# Nanobody design review: the active-site face of thioredoxin

A tryptophan just ahead of two catalytic cysteines is the landmark of the active site of thioredoxin, the small redox protein targeted here. The binder is a nanobody, numbered sequentially along its chain rather than by an antibody scheme. Every structure and binding effect below is computed, not measured.

Target sequence: MLVHPVKDETFREEVLNHNLPVLVDFWAPWCGPCRMVSSIVDQVAEEYAASIKVVKVNTDENPSTASEYGIRSIPTLMIFKDGQRVDTVIGAVPRTTLSNTLSKYIK

Starting nanobody: QLQLVESGGGLVQAGGSMRLSCAASGSIINYVMGWHRQAPGKQRELVAAILGDDTLYDDSVKGRFTISRDNTKNTVYLQMNSLKVEDTAVYYCARGDPTGAKPPYWGQGTQVTVSS

Folding the sequences together gives this model.
Amino acid sequence: MLVHPVKDETFREEVLNHNLPVLVDFWAPWCGPCRMVSSIVDQVAEEYAASIKVVKVNTDENPSTASEYGIRSIPTLMIFKDGQRVDTVIGAVPRTTLSNTLSKYIK
Amino acid sequence: QLQLVESGGGLVQAGGSMRLSCAASGSIINYVMGWHRQAPGKQRELVAAILGDDTLYDDSVKGRFTISRDNTKNTVYLQMNSLKVEDTAVYYCARGDPTGAKPPYWGQGTQVTVSS
């Protein structure tokens, strides 16, 4: 399953109203470590395709969502479940760290 | 102060192989480590990066180059196979801040020259 971009106007429907856990990758083009995280997130999206939805939010283009969730550094990963933010991972982390974090919300 | 020292560069014929090393004076664990290159008259570009066991490669080197690390030696490697003349550049090792808040640390670079 491909990771697709989400905008300020679609965030609620795509993330908050979704029936599976949603992993959100907050990024920006100027962010060096975001390239590594994007690659890791793509792998996780494929591995967990039946269990999670994965989206990305460009913080330069979507300031309302970035402001609402207090994004002060990128990359930042957030996990939403049942319309609620349930976890946050700040900075670039290995795939195993991300997978372990996600496992808390899939069962 | 972190120091990064590259080694292993030199002259090699097209089709050949070369392994670069980057010895860090401090830990590389939990940092994004990378190899970049800069050819004459061009901008420095990312070649490969590693975080833990996760790797990223520029499309121009996929299948030919392999980045790896040895955490006990604080060393990152770049194995370069099937070298092409267009791979000629100065290769730099970098340790990147995982949040992007600080600029990366850079090594001094090692020259790789691929002759036809």

The starting interface rests mainly on the binder's CDR2 loop, where L51, D54 and L56 meet the target around M36 and the stretch from A92 to R95. In CDR3, binder P98 forms a backbone hydrogen bond with target A92. Each design is compared with the reference, meaning the best design so far. Replacements are always in the binder, and target residues are labeled as such.

## L56F/P98V

Let's talk about L56F/P98V, which is predicted to hurt binding. In the reference, L56 lies against target R35 and M36, while P98 rests on target A92. The variant cannot be placed reliably, so its contacts are unknown. Either the bulkier phenylalanine or the loss of proline's backbone constraint could be responsible, and neither replacement is kept.

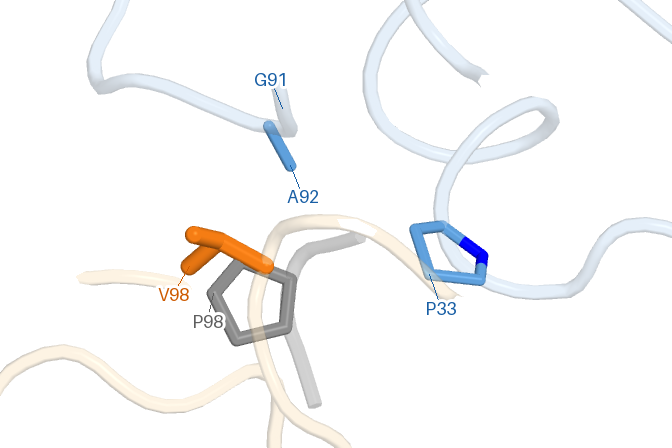
P98V is shown with target P33, G91 and A92, with the old side chain gray, the new one orange and the target residues blue. Each close-up shows one of several predicted models, with close polar atoms joined by dashes; the description keeps to bonds found in a majority of the models.

## L51R/D54F

The predicted effect of L51R/D54F on binding, judged against the reference, is a reduction. L51 occupies a nonpolar patch of target M36, A92, V93 and P94. D54 touches target I40 and R95 and hydrogen-bonds to that arginine's backbone. No dependable pose emerges, but burying a charge at 51 and removing an acceptor at 54 are both plausible costs.

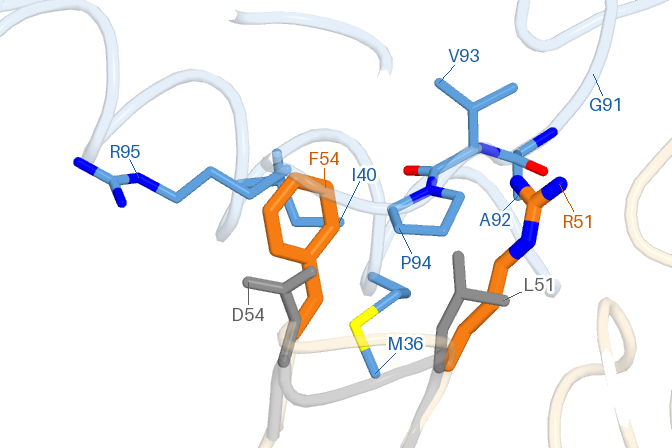
L51R/D54F is overlaid on the earlier pose, among target M36, I40 and G91 through R95.

## G52D

The G52D variant's modeled engagement with the target likely remains steady. In CDR2, G52 has no consistent contact, whereas aspartate reaches target P94. Meanwhile, P98 stops packing against target A92. The two changes may offset each other, and the starting design remains the reference.

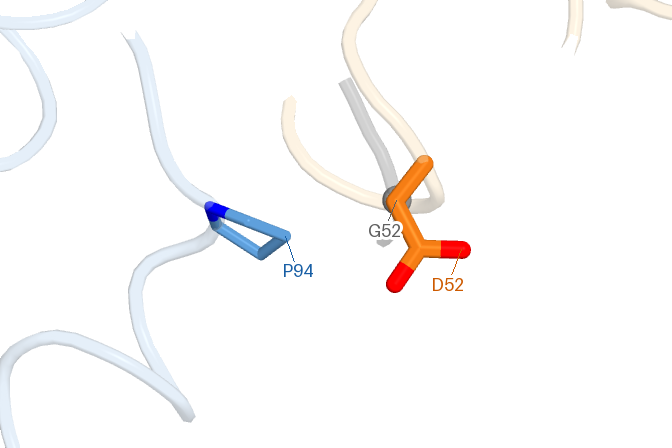
G52D is shown beside target P94.

## L51K/T99P

In silico, L51K/T99P should lower affinity for the target. Lysine brings a charge to leucine's nonpolar patch. Proline removes a backbone NH at CDR3 position 99, where threonine only grazes target P33, I74, P75 and G91. Without a trustworthy pose or separate tests, the cause stays open, and the pair is dropped.

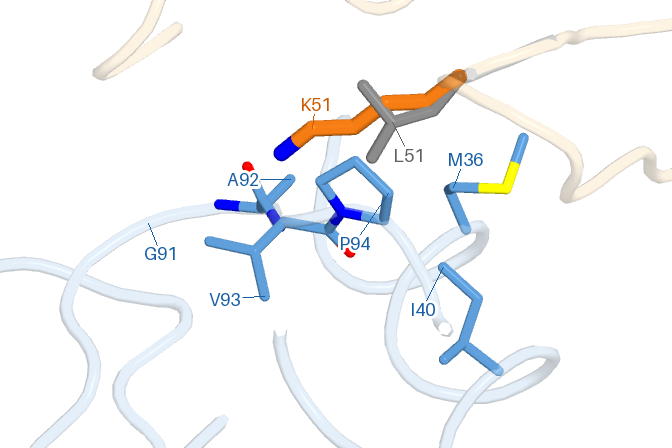
L51K is overlaid on the earlier pose, near target M36, I40 and G91 through P94.

## G96Y

G96Y appears to improve predicted binding greatly. Glycine at this CDR3 position makes no lasting contact, but tyrosine lies against target G32 and P33, between the active-site cysteines. Those residues offer little steric obstruction, and proline is a good partner for an aromatic ring.

The change also spreads. Binder T99 and G100 gain backbone hydrogen bonds with target I74, and V32 in CDR1 meets target M36, although P98 loses its packing on target A92. Filling the space at 96 probably helps seat the whole loop. This design becomes the reference.

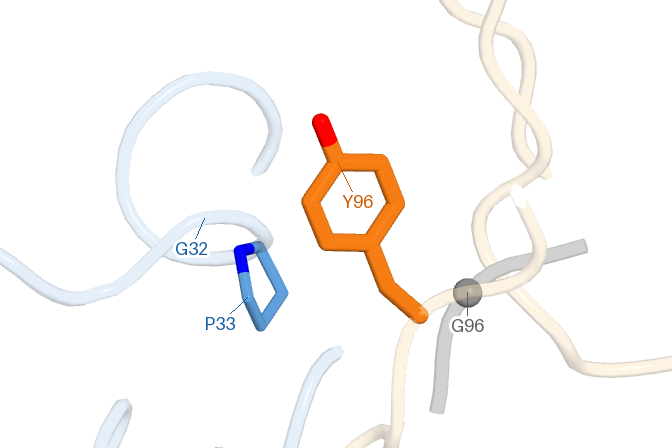
G96Y is shown with target G32 and P33.

## P98L/G100Y

Next comes P98L/G100Y, which is predicted to hurt binding badly. Both original residues bind through their backbones, P98 to target A92 and G100 to target I74. The variant has no reliable placement. A looser backbone at 98 or a crowded ring at 100 could disturb this close approach, so the pair's failure cannot be assigned to either.

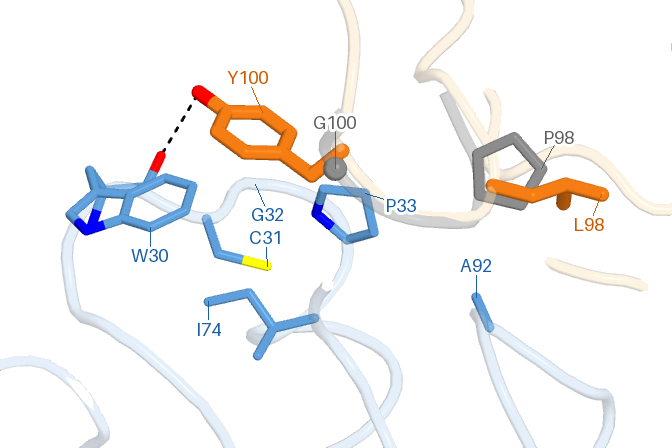
P98L/G100Y is shown with target W30 through P33, I74 and A92.

## Y96V/D97E

Against the reference, the computed effect of Y96V/D97E is neutral. Valine keeps the contact with target P33 but gives up target G32, and T99 loses its hydrogen bond to target I74. Either acid at 97 only brushes target P33. This suggests that covering the target proline matters more than having an aromatic ring. The reference keeps Y96 and D97.

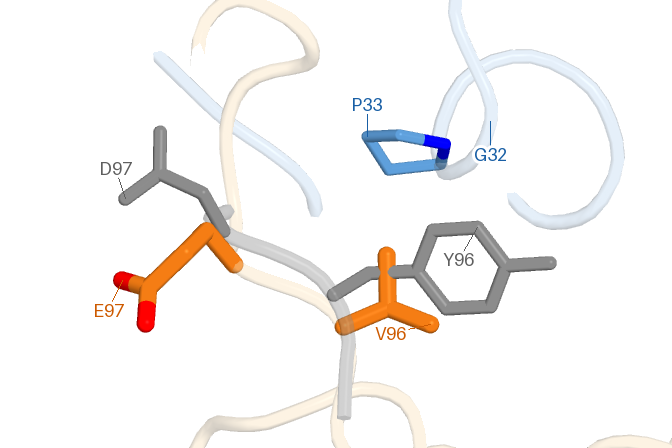
Y96V/D97E is shown beside target G32 and P33.

## G52D with Y96 in place

With Y96 present, the G52D variant's engagement is expected to hold steady. Aspartate again adds a contact with target P94 that glycine lacks, this time with no loss elsewhere. That contact seems worth little by itself, and the reference is unchanged.

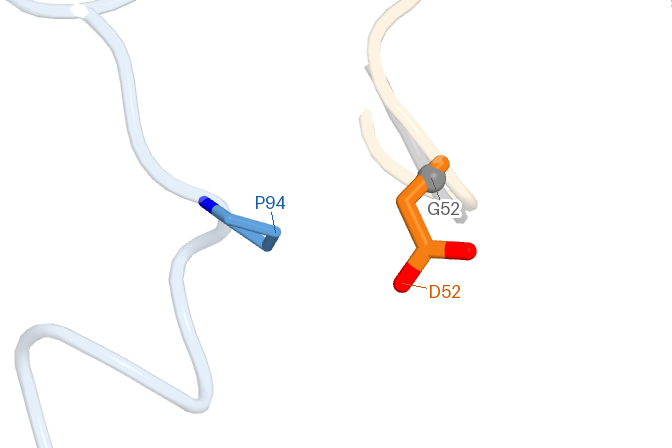
G52D is shown next to target P94.

## D54Y

In silico, D54Y should lower affinity sharply. It removes the carboxylate that sits by target I40 and hydrogen-bonds to the backbone of target R95, and the model finds no convincing pose. Because the replacement stands alone, the cost belongs to position 54. A short acceptor probably fits here in a way that tyrosine's distant hydroxyl cannot.

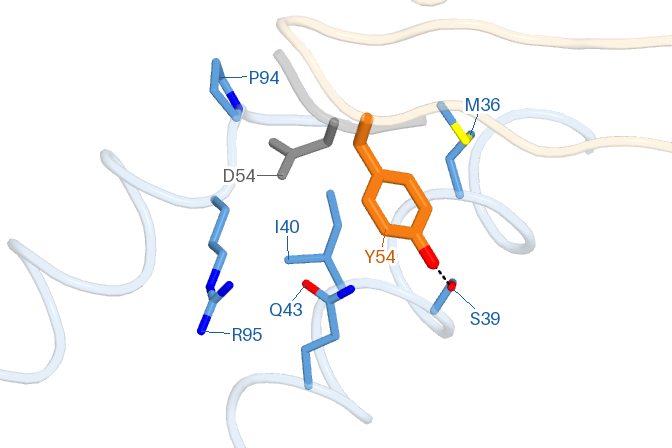
D54Y is shown with target M36, S39, I40, Q43, P94 and R95.

## L51Y

L51Y appears to impair predicted binding severely. Leucine fits among target M36, A92, V93 and P94, while the tyrosine variant cannot be positioned with confidence. Together with the lysine and arginine designs, this suggests a snug nonpolar site that tolerates neither a long charged chain nor a large polar-tipped ring. L51 stays.

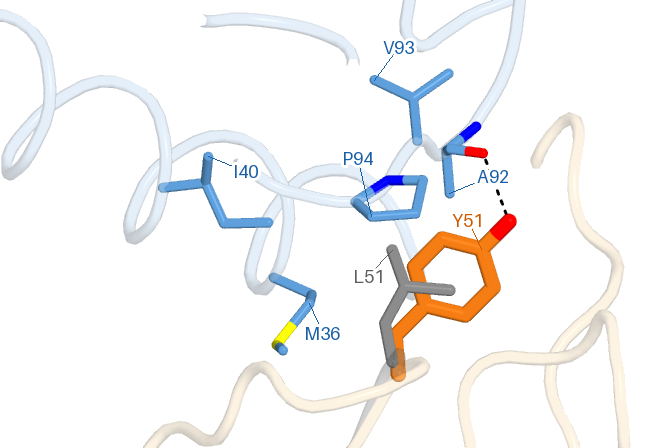
L51Y is shown among target M36, I40, A92, V93 and P94.

## G52D/D97P

Consider G52D/D97P, which is predicted to help binding. D52 again reaches target P94, and P97, like the aspartate before it, hardly meets target P33. Binder T99 trades its backbone hydrogen bond with target I74 for packing against the same residue.

G52D alone is neutral on this reference, so the gain seems to need D97P, alone or in combination. Its direct contacts do not explain why, though removing the acid may let the loop settle differently. Both replacements enter the reference.

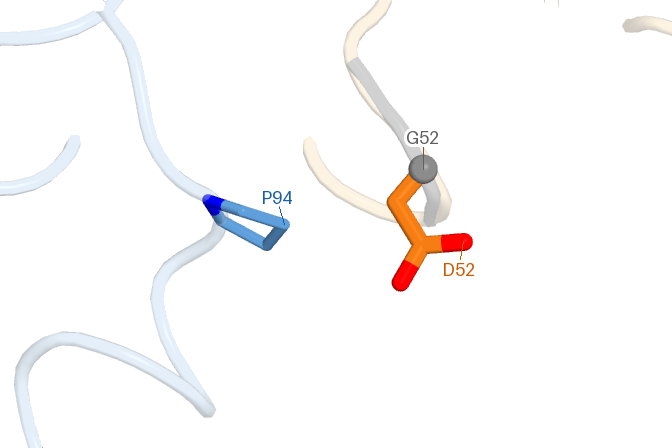
The G52D replacement is shown with target P94.

## P98I/G100V

The modeled effect of P98I/G100V, relative to the reference, is a large reduction in binding. Both backbone hydrogen bonds survive, I98 adds contact with target G91, and V100 reaches target W30, C31, P33 and I74. The only loss is T99's packing on target I74, so the contacts explain the size of the drop poorly. Beta-branched side chains may strain this loop, and neither is kept.

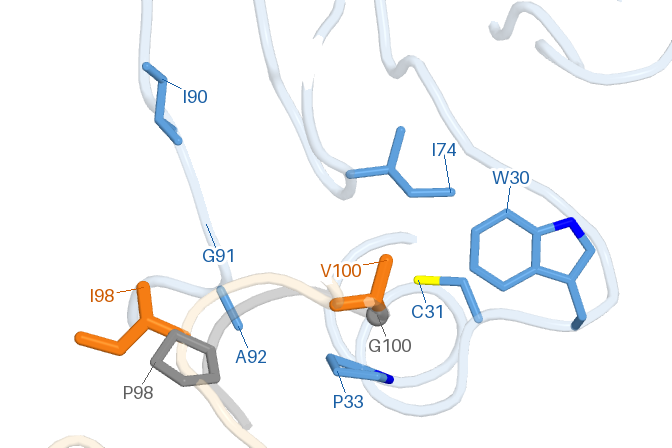
P98I/G100V is shown with target W30, C31, P33, I74 and I90 through A92.

## V32I/G100A

The V32I/G100A variant's engagement with the target is predicted to intensify. Binder V32 touches only target M36, while isoleucine also reaches target P33 and A92. Alanine at 100 keeps the backbone bond to target I74 and adds packing on target W30 and C31. Binder D54 also picks up packing against target R95, as in the starting design.

Each replacement adds a single carbon, plausibly filling a small nonpolar gap without crowding. Their contributions cannot be separated, and both are carried forward.

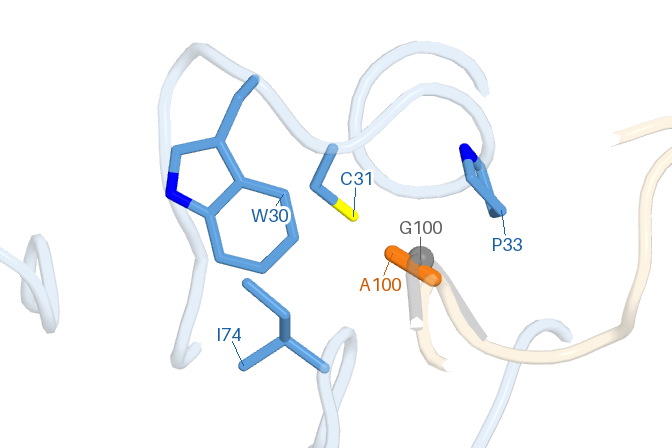
G100A is shown with target W30, C31, P33 and I74.

## P97T

In silico, P97T should not alter affinity. Threonine, like proline, only skims target P33, while A100 gains a contact with that residue. Proline's rigidity therefore seems unnecessary at 97, and the earlier gain may owe more to losing aspartate. The reference retains P97.

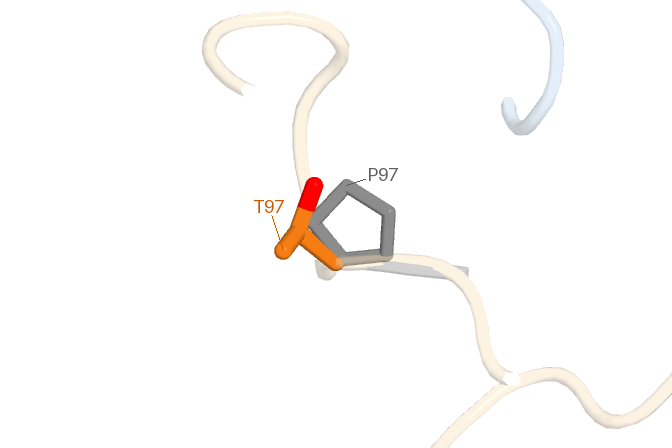
P97T is shown with no target residue close enough to draw.

## P98L

P98L appears to impair computed binding. Leucine preserves the backbone hydrogen bond with target A92 but adds no contact, and neighboring T99 loses its packing on target I74. This isolates a cost of replacing P98, in line with the paired designs that change it. Proline probably holds the loop in a shape that positions its neighbors, and it stays.

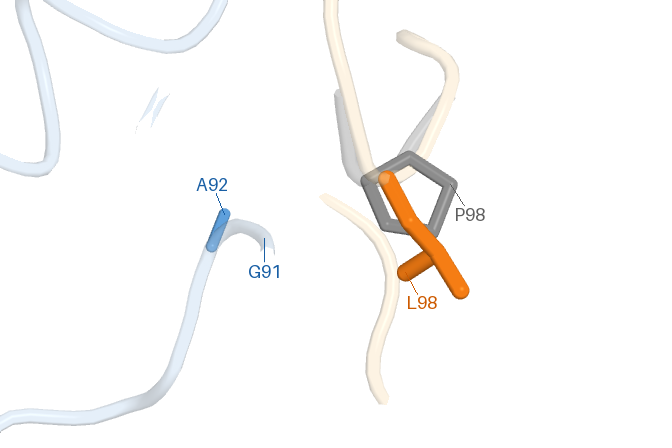
P98L is shown beside target G91 and A92.

## I32V/Y96R

Let's turn to I32V/Y96R, which is expected to hurt binding. Valine at 32 retreats from target P33 and A92, keeping only target M36. Arginine at 96 retains target G32 but also leaves target P33, and T99 loses its packing on target I74. Uncovering the target proline from both positions is a likely cause, and the pair is set aside.

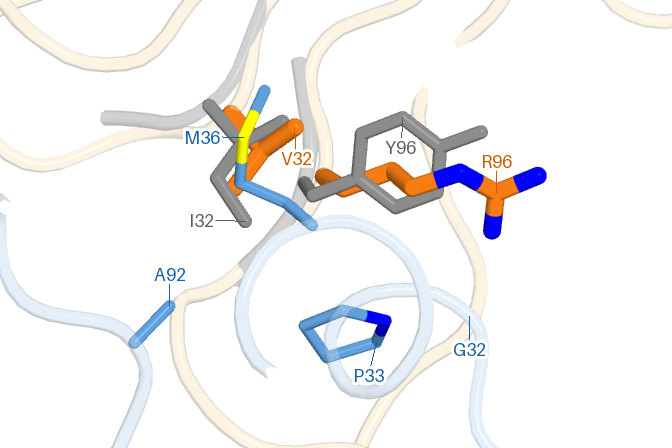
I32V/Y96R is shown with target G32, P33, M36 and A92.

## L56A/Y96F

Judged against the reference, the predicted effect of L56A/Y96F is a steep reduction in binding. Leucine lies against target R35 and M36, whereas alanine scarcely reaches target M36 and S39. Phenylalanine keeps target G32 but loses target P33. Reduced nonpolar coverage of this helix could explain the result, though neither replacement is tested alone. L56 and Y96 remain.

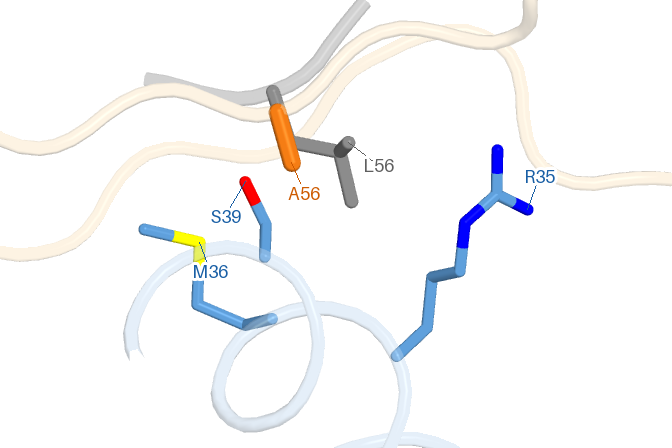
L56A is shown with target R35, M36 and S39.

## D52Y/D54Y

The D52Y/D54Y variant's modeled engagement likely fades dramatically. Y52 still touches target P94. Y54 gives up target R95 and its backbone bond, lying instead along target M36, S39, I40 and Q43 and hydrogen-bonding to the serine. Meanwhile, L51 loses target V93 and P94, and Y96 loses target P33. The added bulk seems to displace established contacts, consistent with the cost of D54Y alone.

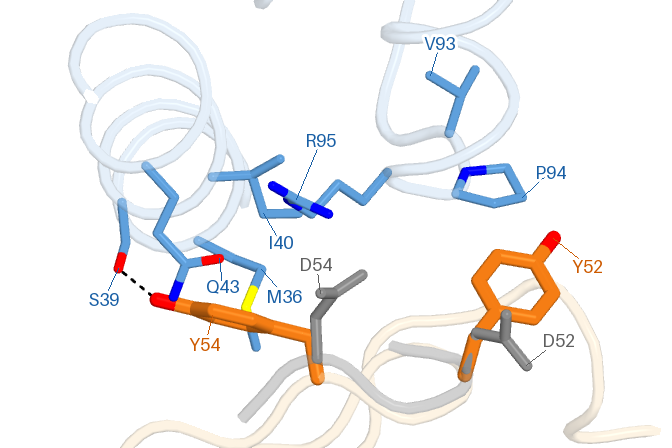
D52Y/D54Y is shown with target M36, S39, I40, Q43 and V93 through R95.

## V32I/G52D/G96Y/D97P/G100A

The best design overall carries V32I/G52D/G96Y/D97P/G100A. It is predicted to bind far better than the starting nanobody, with moderate confidence in the modeled interface.

Final nanobody: QLQLVESGGGLVQAGGSMRLSCAASGSIINYIMGWHRQAPGKQRELVAAILDDDTLYDDSVKGRFTISRDNTKNTVYLQMNSLKVEDTAVYYCARYPPTAAKPPYWGQGTQVTVSS

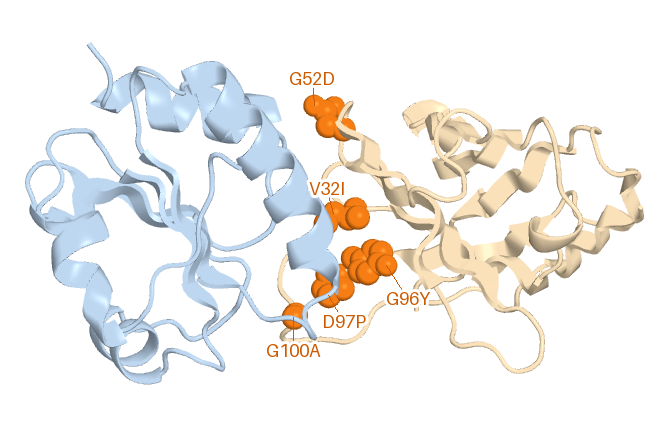
The final complex is shown with the target pale blue, the binder pale orange and the side chains that differ from the start as orange spheres.

## What this target wants from a binder

The predictions favor closely fitted nonpolar side chains around target P33 and M36, supported by hydrogen bonds to the target's backbone. In CDR2, that means leucine at 51 for the nonpolar patch and a short acceptor, aspartate, at 54 for the backbone of target R95. Leucine at 56 covers target M36 and R35, and framework L46 also meets that arginine.

At 96, the models favor a side chain that reaches target P33. Tyrosine gives the largest predicted gain, and valine holds level in one paired design. Proline at 98 and alanine at 100 suit the backbone bonds to target A92 and I74, with T99 between them against target S73 and I74. Isoleucine at 32 and alanine at 100 are favored as a pair, while positions 52 and 97 accept some variation.

The predictions argue against tyrosine at 51 or 54 and against replacing P98. Paired designs also caution against positive charge at 51 or 96, resizing L56, and large or branched residues at 100. Extra contacts are a poor guide to predicted binding when they displace ones already in place.